The target is a toluene tolerance protein from Oceanospirillaceae. The site considered here combines strands bearing several nonpolar side chains with neighbouring loops and with helices rich in arginine and lysine.

Target sequence: MKRLLTSVALMLSLLLPTLPAQASWEAASGVVEKVTQDMVTLLEEGVDINNDASLNDAMARVEQRLDGLIDFDYIAQRVMGKFYRRANDAERAHFATVFKHTMVKTYTKALAGFEISRVEVAPQGPESPEPDKQVVTLNVYSGAGTRYSLVNYMLERDGQWQLVNVILDGINLRLTFTNQFADLAERNNGNIQQVITSWESQVDSRVTKTEGS

The binder is a nanobody, numbered sequentially along its chain, and it starts as: QVQLVESGGGSVQAGGSLRLSCVASGDDLGNYAMGWFRQAPGKEREGVAALSIRSGRTYYADSVKGRFTVSLDNAKNTVYLQMNSLKPEDTALYYCAAIDGDFYYRPSESNVEYWGQGTQVTVSA

In silico complex, binder last:
Amino acid sequence: MKRLLTSVALMLSLLLPTLPAQASWEAASGVVEKVTQDMVTLLEEGVDINNDASLNDAMARVEQRLDGLIDFDYIAQRVMGKFYRRANDAERAHFATVFKHTMVKTYTKALAGFEISRVEVAPQGPESPEPDKQVVTLNVYSGAGTRYSLVNYMLERDGQWQLVNVILDGINLRLTFTNQFADLAERNNGNIQQVITSWESQVDSRVTKTEGS
Amino acid sequence: QVQLVESGGGSVQAGGSLRLSCVASGDDLGNYAMGWFRQAPGKEREGVAALSIRSGRTYYADSVKGRFTVSLDNAKNTVYLQMNSLKPEDTALYYCAAIDGDFYYRPSESNVEYWGQGTQVTVSA
């Protein structure tokens, strides 16, 4: 009886991985859509970015929704670029923490200041040759009717879809941060610890200016 | 810190062949995909071919599929574009590109970190 049930379960498991690539895109797009709706709901509850308690509460709720979606350790590694190999383990871990905090804070402030009138997931583009890699385009409309295109690069790992890059209206956000890290590293004579300790203040002002553009 | 230098462009009659080379120098290419883009007069730049360094997967635009082949010589850090059965509509300035990370289904200009200077290909009728 146990051997028969085990054999049936094994055969059913083998059948599931053969589902079409369209199902993989639908899974990836569903993750993007759900997180986006959760962020819109958070926005509707109101955030006062000039009140530290309100901002910190919103940041915690944003972080909770982004955990598991975004591999901040991986993205921080890519942002450090060539300097990652020159960093020790403590510096790598420290930057991953600082990068995550900075990104959550910047995103929370942008979300609080942005009036969203409509969000839509664009139709699937060309079929991906690798089902674990999907591109999901999100169109966000402001209250004034301006459309912002977010091209989300999604990667499936261990049964979970994760966001690994965003192209915002043609601007590669990961490359933008990589260039900013390299610039700060050069200005600090390759001192990685100094780049990390100054990261939030230097990047926050630049990201705020880019978003206002 | 990746520098890309194209060569092998030139003039050829329709039906002919050319082989473009792109020598990459600087950092390890392992974090990139390598692509070829082209820009014909009066047209937008378009991705023509790409090669994932990590996986070996390739992309070809429909207009060149079956005629063009992208390849890598790791020992020489050189990416090639073999162009066979050339047509006048293949006339363009061809660029080598280093694409940050990988491409999903095709190369995107928005993911290009480094560009070469371009090499001219002219195909006469």

All structures and outcomes here are computed predictions, and binding has not been measured. Each step makes a substitution in the incumbent, the best design so far, and is judged against it.

The first step is Y105R, in the binder's CDR3 loop. The starting design cannot be placed reliably on the target, so Y105 has no assignable partners. The variant scores below the incumbent and is set aside. Its placement is also uncertain, leaving no contacts to explain the result.

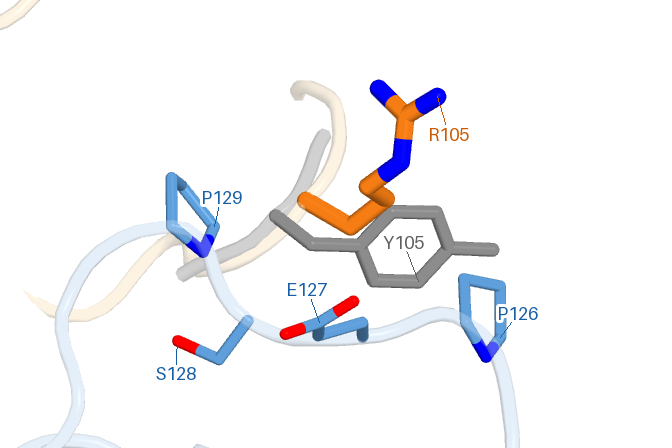
Y105R near target residues P126, E127, S128 and P129, with the old side chain in gray, the new one in orange and the target's residues in blue. In every panel, a dashed line is a polar contact in that particular model; the text counts only contacts that most of the models share.

D102S replaces a CDR3 carboxylate, likewise without known partners, with a small hydroxyl. The result is a poorer predicted binder. No dependable pose emerges, so any role for the lost charge is conjecture at this stage.

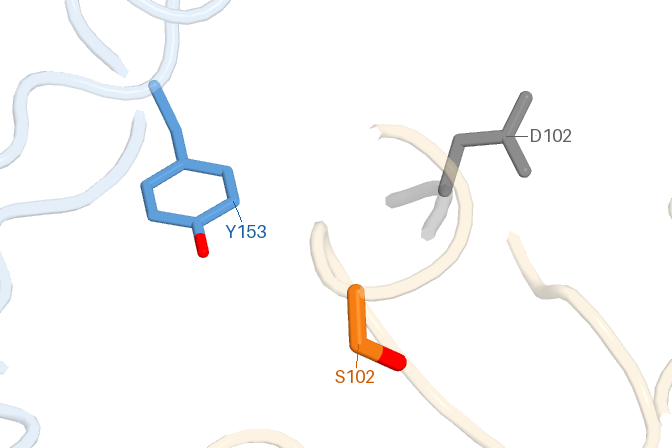
D102S near target Y153, with the old binder laid onto the new pose.

S108T adds a methyl group to a CDR3 serine whose contacts are also undefined. The variant scores about level with the incumbent. It too lacks a settled position on the target, and the starting design stays.

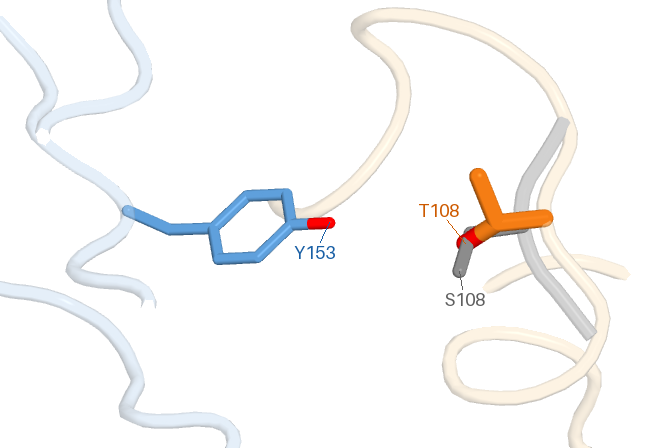
S108T beside target Y153.

Y105W exchanges the unplaced CDR3 tyrosine for a larger aromatic residue. This design scores far above the incumbent and replaces it. The complex now has a credible geometry, with W105 resting against the target's loop residues S128 and P129 and strand residue K133. A broad indole suits a proline ring and the methylene groups of lysine, and it plausibly covers this patch better than either the smaller phenol or a flexible, charged arginine.

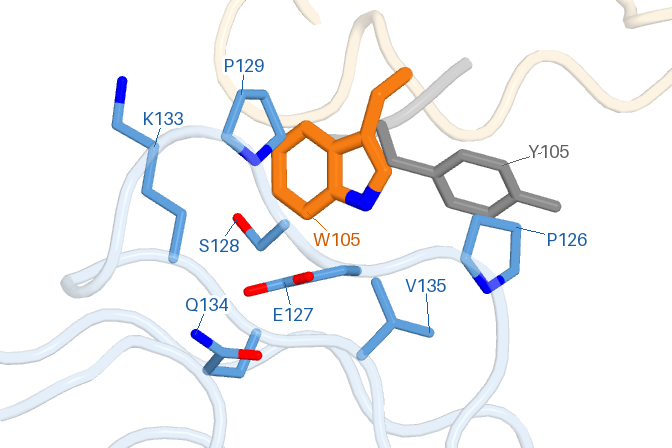
Y105W among target residues P126 to P129 and K133 to V135.

With W105 in place, D102Y alters an aspartate that lies against target K133 and forms a salt bridge with it. The variant is expected to be a far weaker binder. Y102 still meets K133 but cannot pair with its charge, and binder F103 loses contact with target L155. The missing ion pair probably matters, and the bulky ring may also disturb its neighbour.

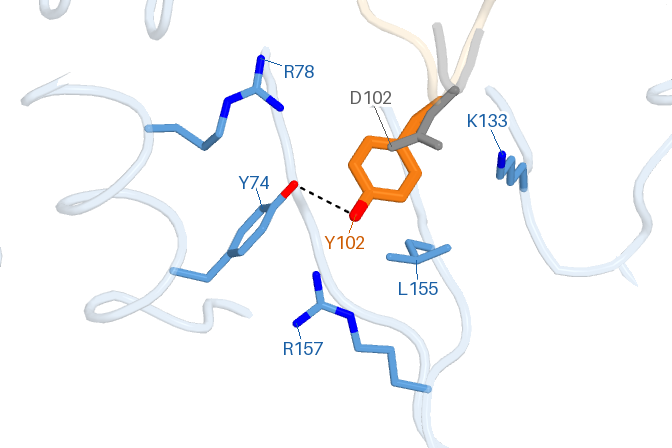
D102Y with target residues Y74, R78, K133, L155 and R157.

S108R puts a long cationic side chain where serine only grazes target Y153. It scores far below the incumbent. R108 merely brushes target V151 and Y153. Binder N111 gains a hydrogen bond to target N172, but binder F103 and S110 lose their packing against L155 and G170, respectively. Arginine seems to unsettle the loop while offering little in return, whereas the small threonine was tolerated, albeit in a design with no defined pose.

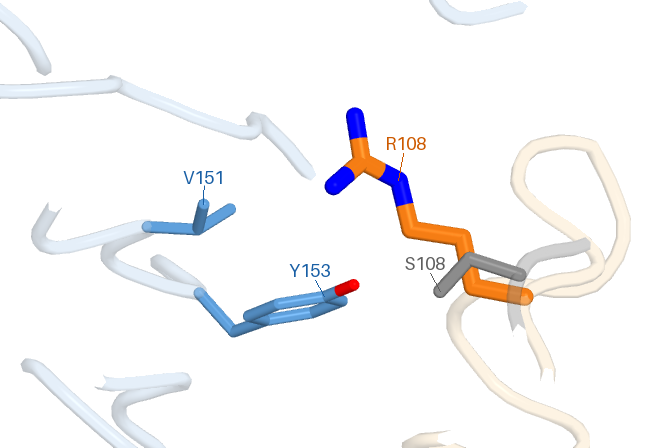
S108R beside target V151 and Y153.

Further along CDR3, S110L changes a serine that sits against target I167 and G170 and whose backbone forms a hydrogen bond with N172. Predicted binding is essentially unchanged, and serine is retained. Leucine keeps the same contacts, including the backbone bond, so its extra nonpolar surface apparently finds nothing more to cover.

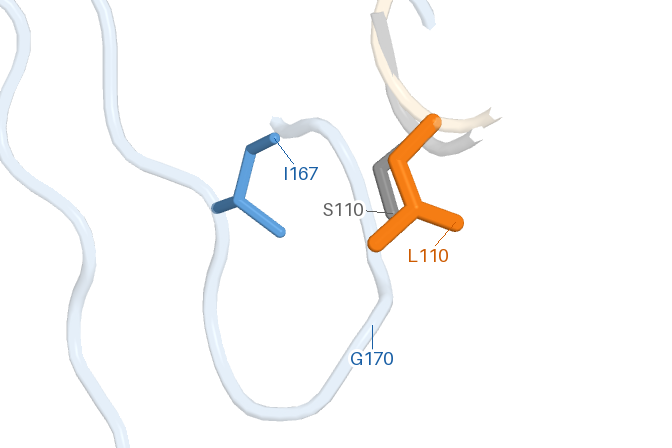
S110L with target I167 and G170.

R106Q removes the charge from a CDR3 residue lying on target P126 and V135. The variant is a better predicted binder and becomes the incumbent. Q106 keeps both partners. Elsewhere, binder D102 gains a hydrogen bond to target Y74 and binder F103 reaches M154, while binder S110 loses its contact with I167. A shorter, neutral side chain may sit more comfortably on this nonpolar patch and let the surrounding loop settle.

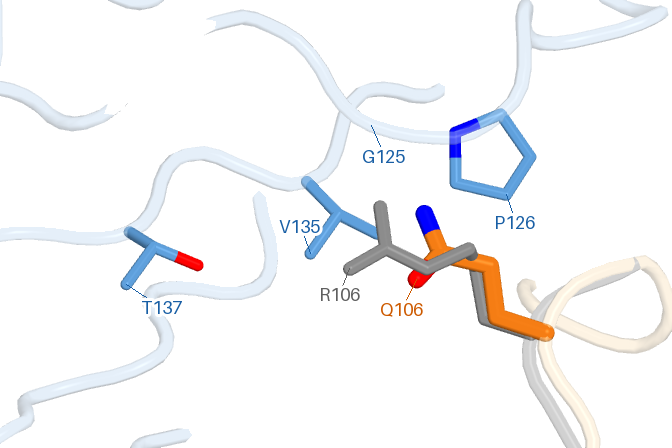
R106Q with target residues G125, P126, V135 and T137.

In CDR1, M34I replaces a methionine that has no persistent contact with the target. The design scores above the incumbent, so I34 is carried forward with W105 and Q106. Isoleucine makes no lasting contact either. Binder R57 loses a hydrogen bond to the backbone of target P129, binder D102 its packing on L155, and binder S110 its backbone bond to N172. These contacts do not explain the gain, which might come from firmer support of the loops within the nanobody.

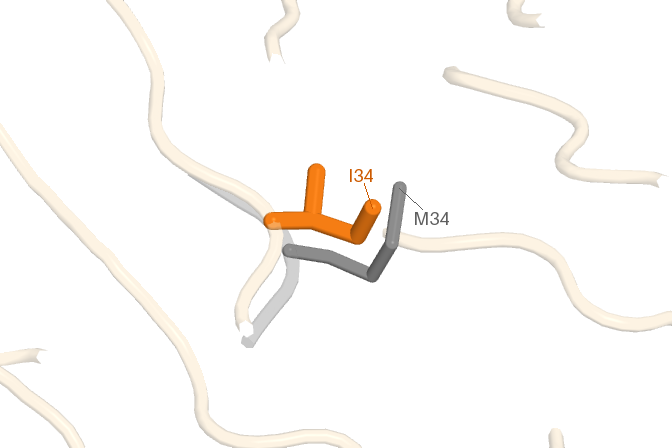
M34I, with no target residue close enough to be drawn.

E113Y changes a CDR3 glutamate that forms a salt bridge with target R78 and leans on L175. The variant is expected to be a weaker binder. Tyrosine keeps the L175 contact and makes a hydrogen bond to target R174. Binder Q1 also meets target K82, and binder S110 gains hydrogen bonds with G170 and N172. The likely reading is that these additions do not repay the loss of an ion pair on a cationic surface.

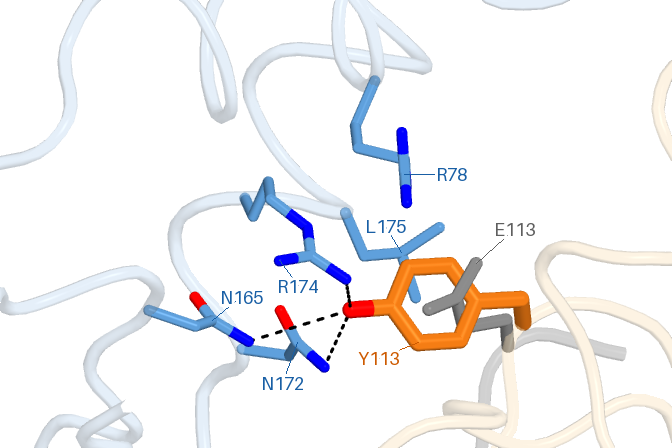
E113Y with target residues R78, N165, N172, R174 and L175.

E109V removes another CDR3 carboxylate, one with no consistent target partner. It scores about the same as the incumbent and is not adopted. Valine also finds no partner, which suggests that negative charge counts for little where it is unpaired.

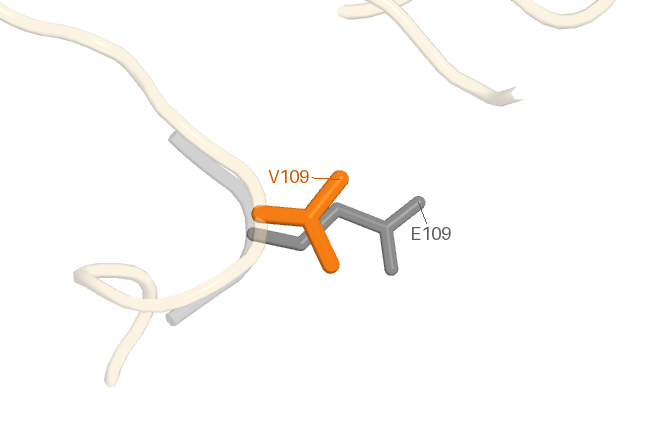
E109V, with no target residue within drawing range.

D102S is now tried in the current incumbent, where the aspartate makes a hydrogen bond to target Y74 and both packs and pairs with K133. The result is a far poorer predicted binder. The nanobody can no longer be placed with confidence. Since both small serine and large tyrosine fare badly here, the carboxylate itself is probably what the site needs.

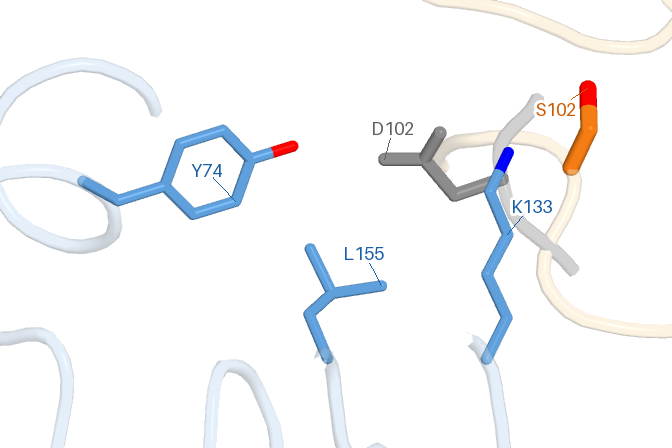
D102S with target Y74, K133 and L155, the variant laid onto the earlier design's pose.

N31E introduces an acid at a CDR1 position that rests against target R78. The variant is expected to bind about as well as the incumbent, which stays. E31 only skims target Y74 and R78 and forms no salt bridge. Binder D102 regains its L155 contact and binder S110 its backbone bond to N172, while binder D27 parts from K82. These shifts may roughly cancel.

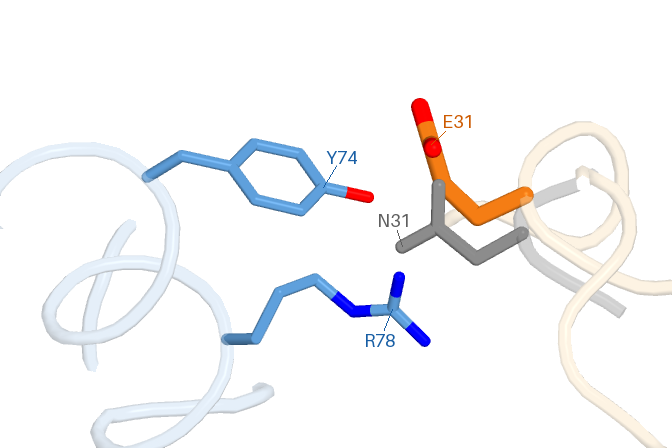
N31E beside target Y74 and R78.

D27E lengthens a CDR1 acid that lies against target K82. It scores on a par with the incumbent and is not kept. Glutamate makes only glancing contact with target K82 and R86, so the longer reach apparently yields no useful ion pair.

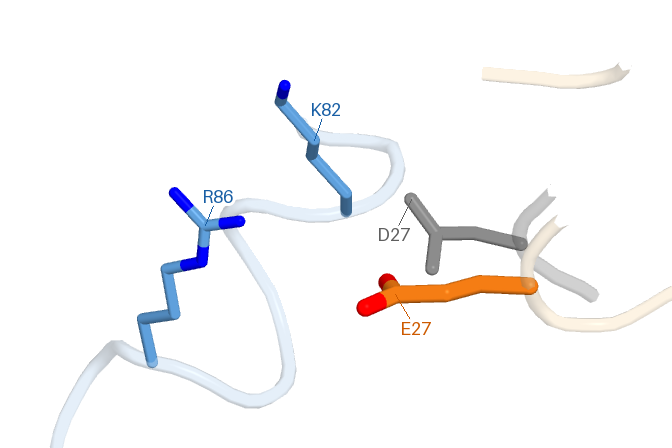
D27E beside target K82 and R86.

D27Q replaces the same aspartate, still against target K82, with a neutral amide. Predicted binding again hardly changes. Glutamine lightly touches target K82 and R85. The binder's D102 contact with L155 and S110 bond to N172 return, while binder N31 loses its packing on R78. Together, the two substitutions suggest that neither charge nor exact length is critical at position 27.

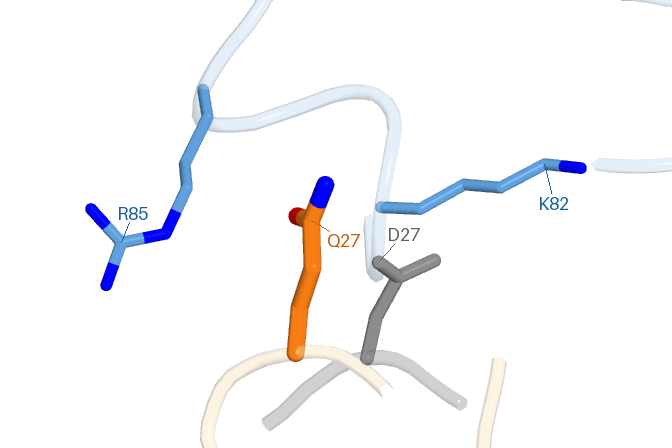
D27Q beside target K82 and R85.

The best design overall carries M34I, Y105W and R106Q. It scores far above the starting nanobody, and its interface is predicted with confidence.

Final sequence: QVQLVESGGGSVQAGGSLRLSCVASGDDLGNYAIGWFRQAPGKEREGVAALSIRSGRTYYADSVKGRFTVSLDNAKNTVYLQMNSLKPEDTALYYCAAIDGDFYWQPSESNVEYWGQGTQVTVSA

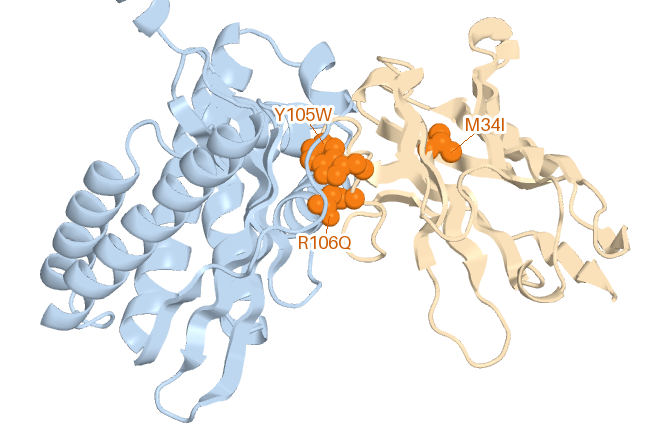
The whole final complex, with the target in pale blue, the binder in pale orange and the side chains that differ from the start as orange spheres.

The predictions favor a binder whose CDR3 combines aromatic packing with well-placed acids. Tryptophan at 105 covers target S128, P129 and K133, and neutral glutamine at 106 suits P126 and V135 better than arginine does. Binder F103 lies across target K133, V135, Y153, L155 and V164, and binder Y104 engages P129 and E130, although neither position was varied. Carboxylates are preferred at 102, facing target K133 and Y74, and at 113, facing R78. Further salt bridges, modelled but not probed, join binder D28, R57 and D100 to target R85, E130 and R174, respectively. Away from the interface, isoleucine is favored over methionine at 34.

The changes to avoid are removing the acid at 102 or 113 and placing arginine at 105 or 108. Binder positions 27, 31, 109 and 110 tolerate the substitutions tried, with no predicted gain.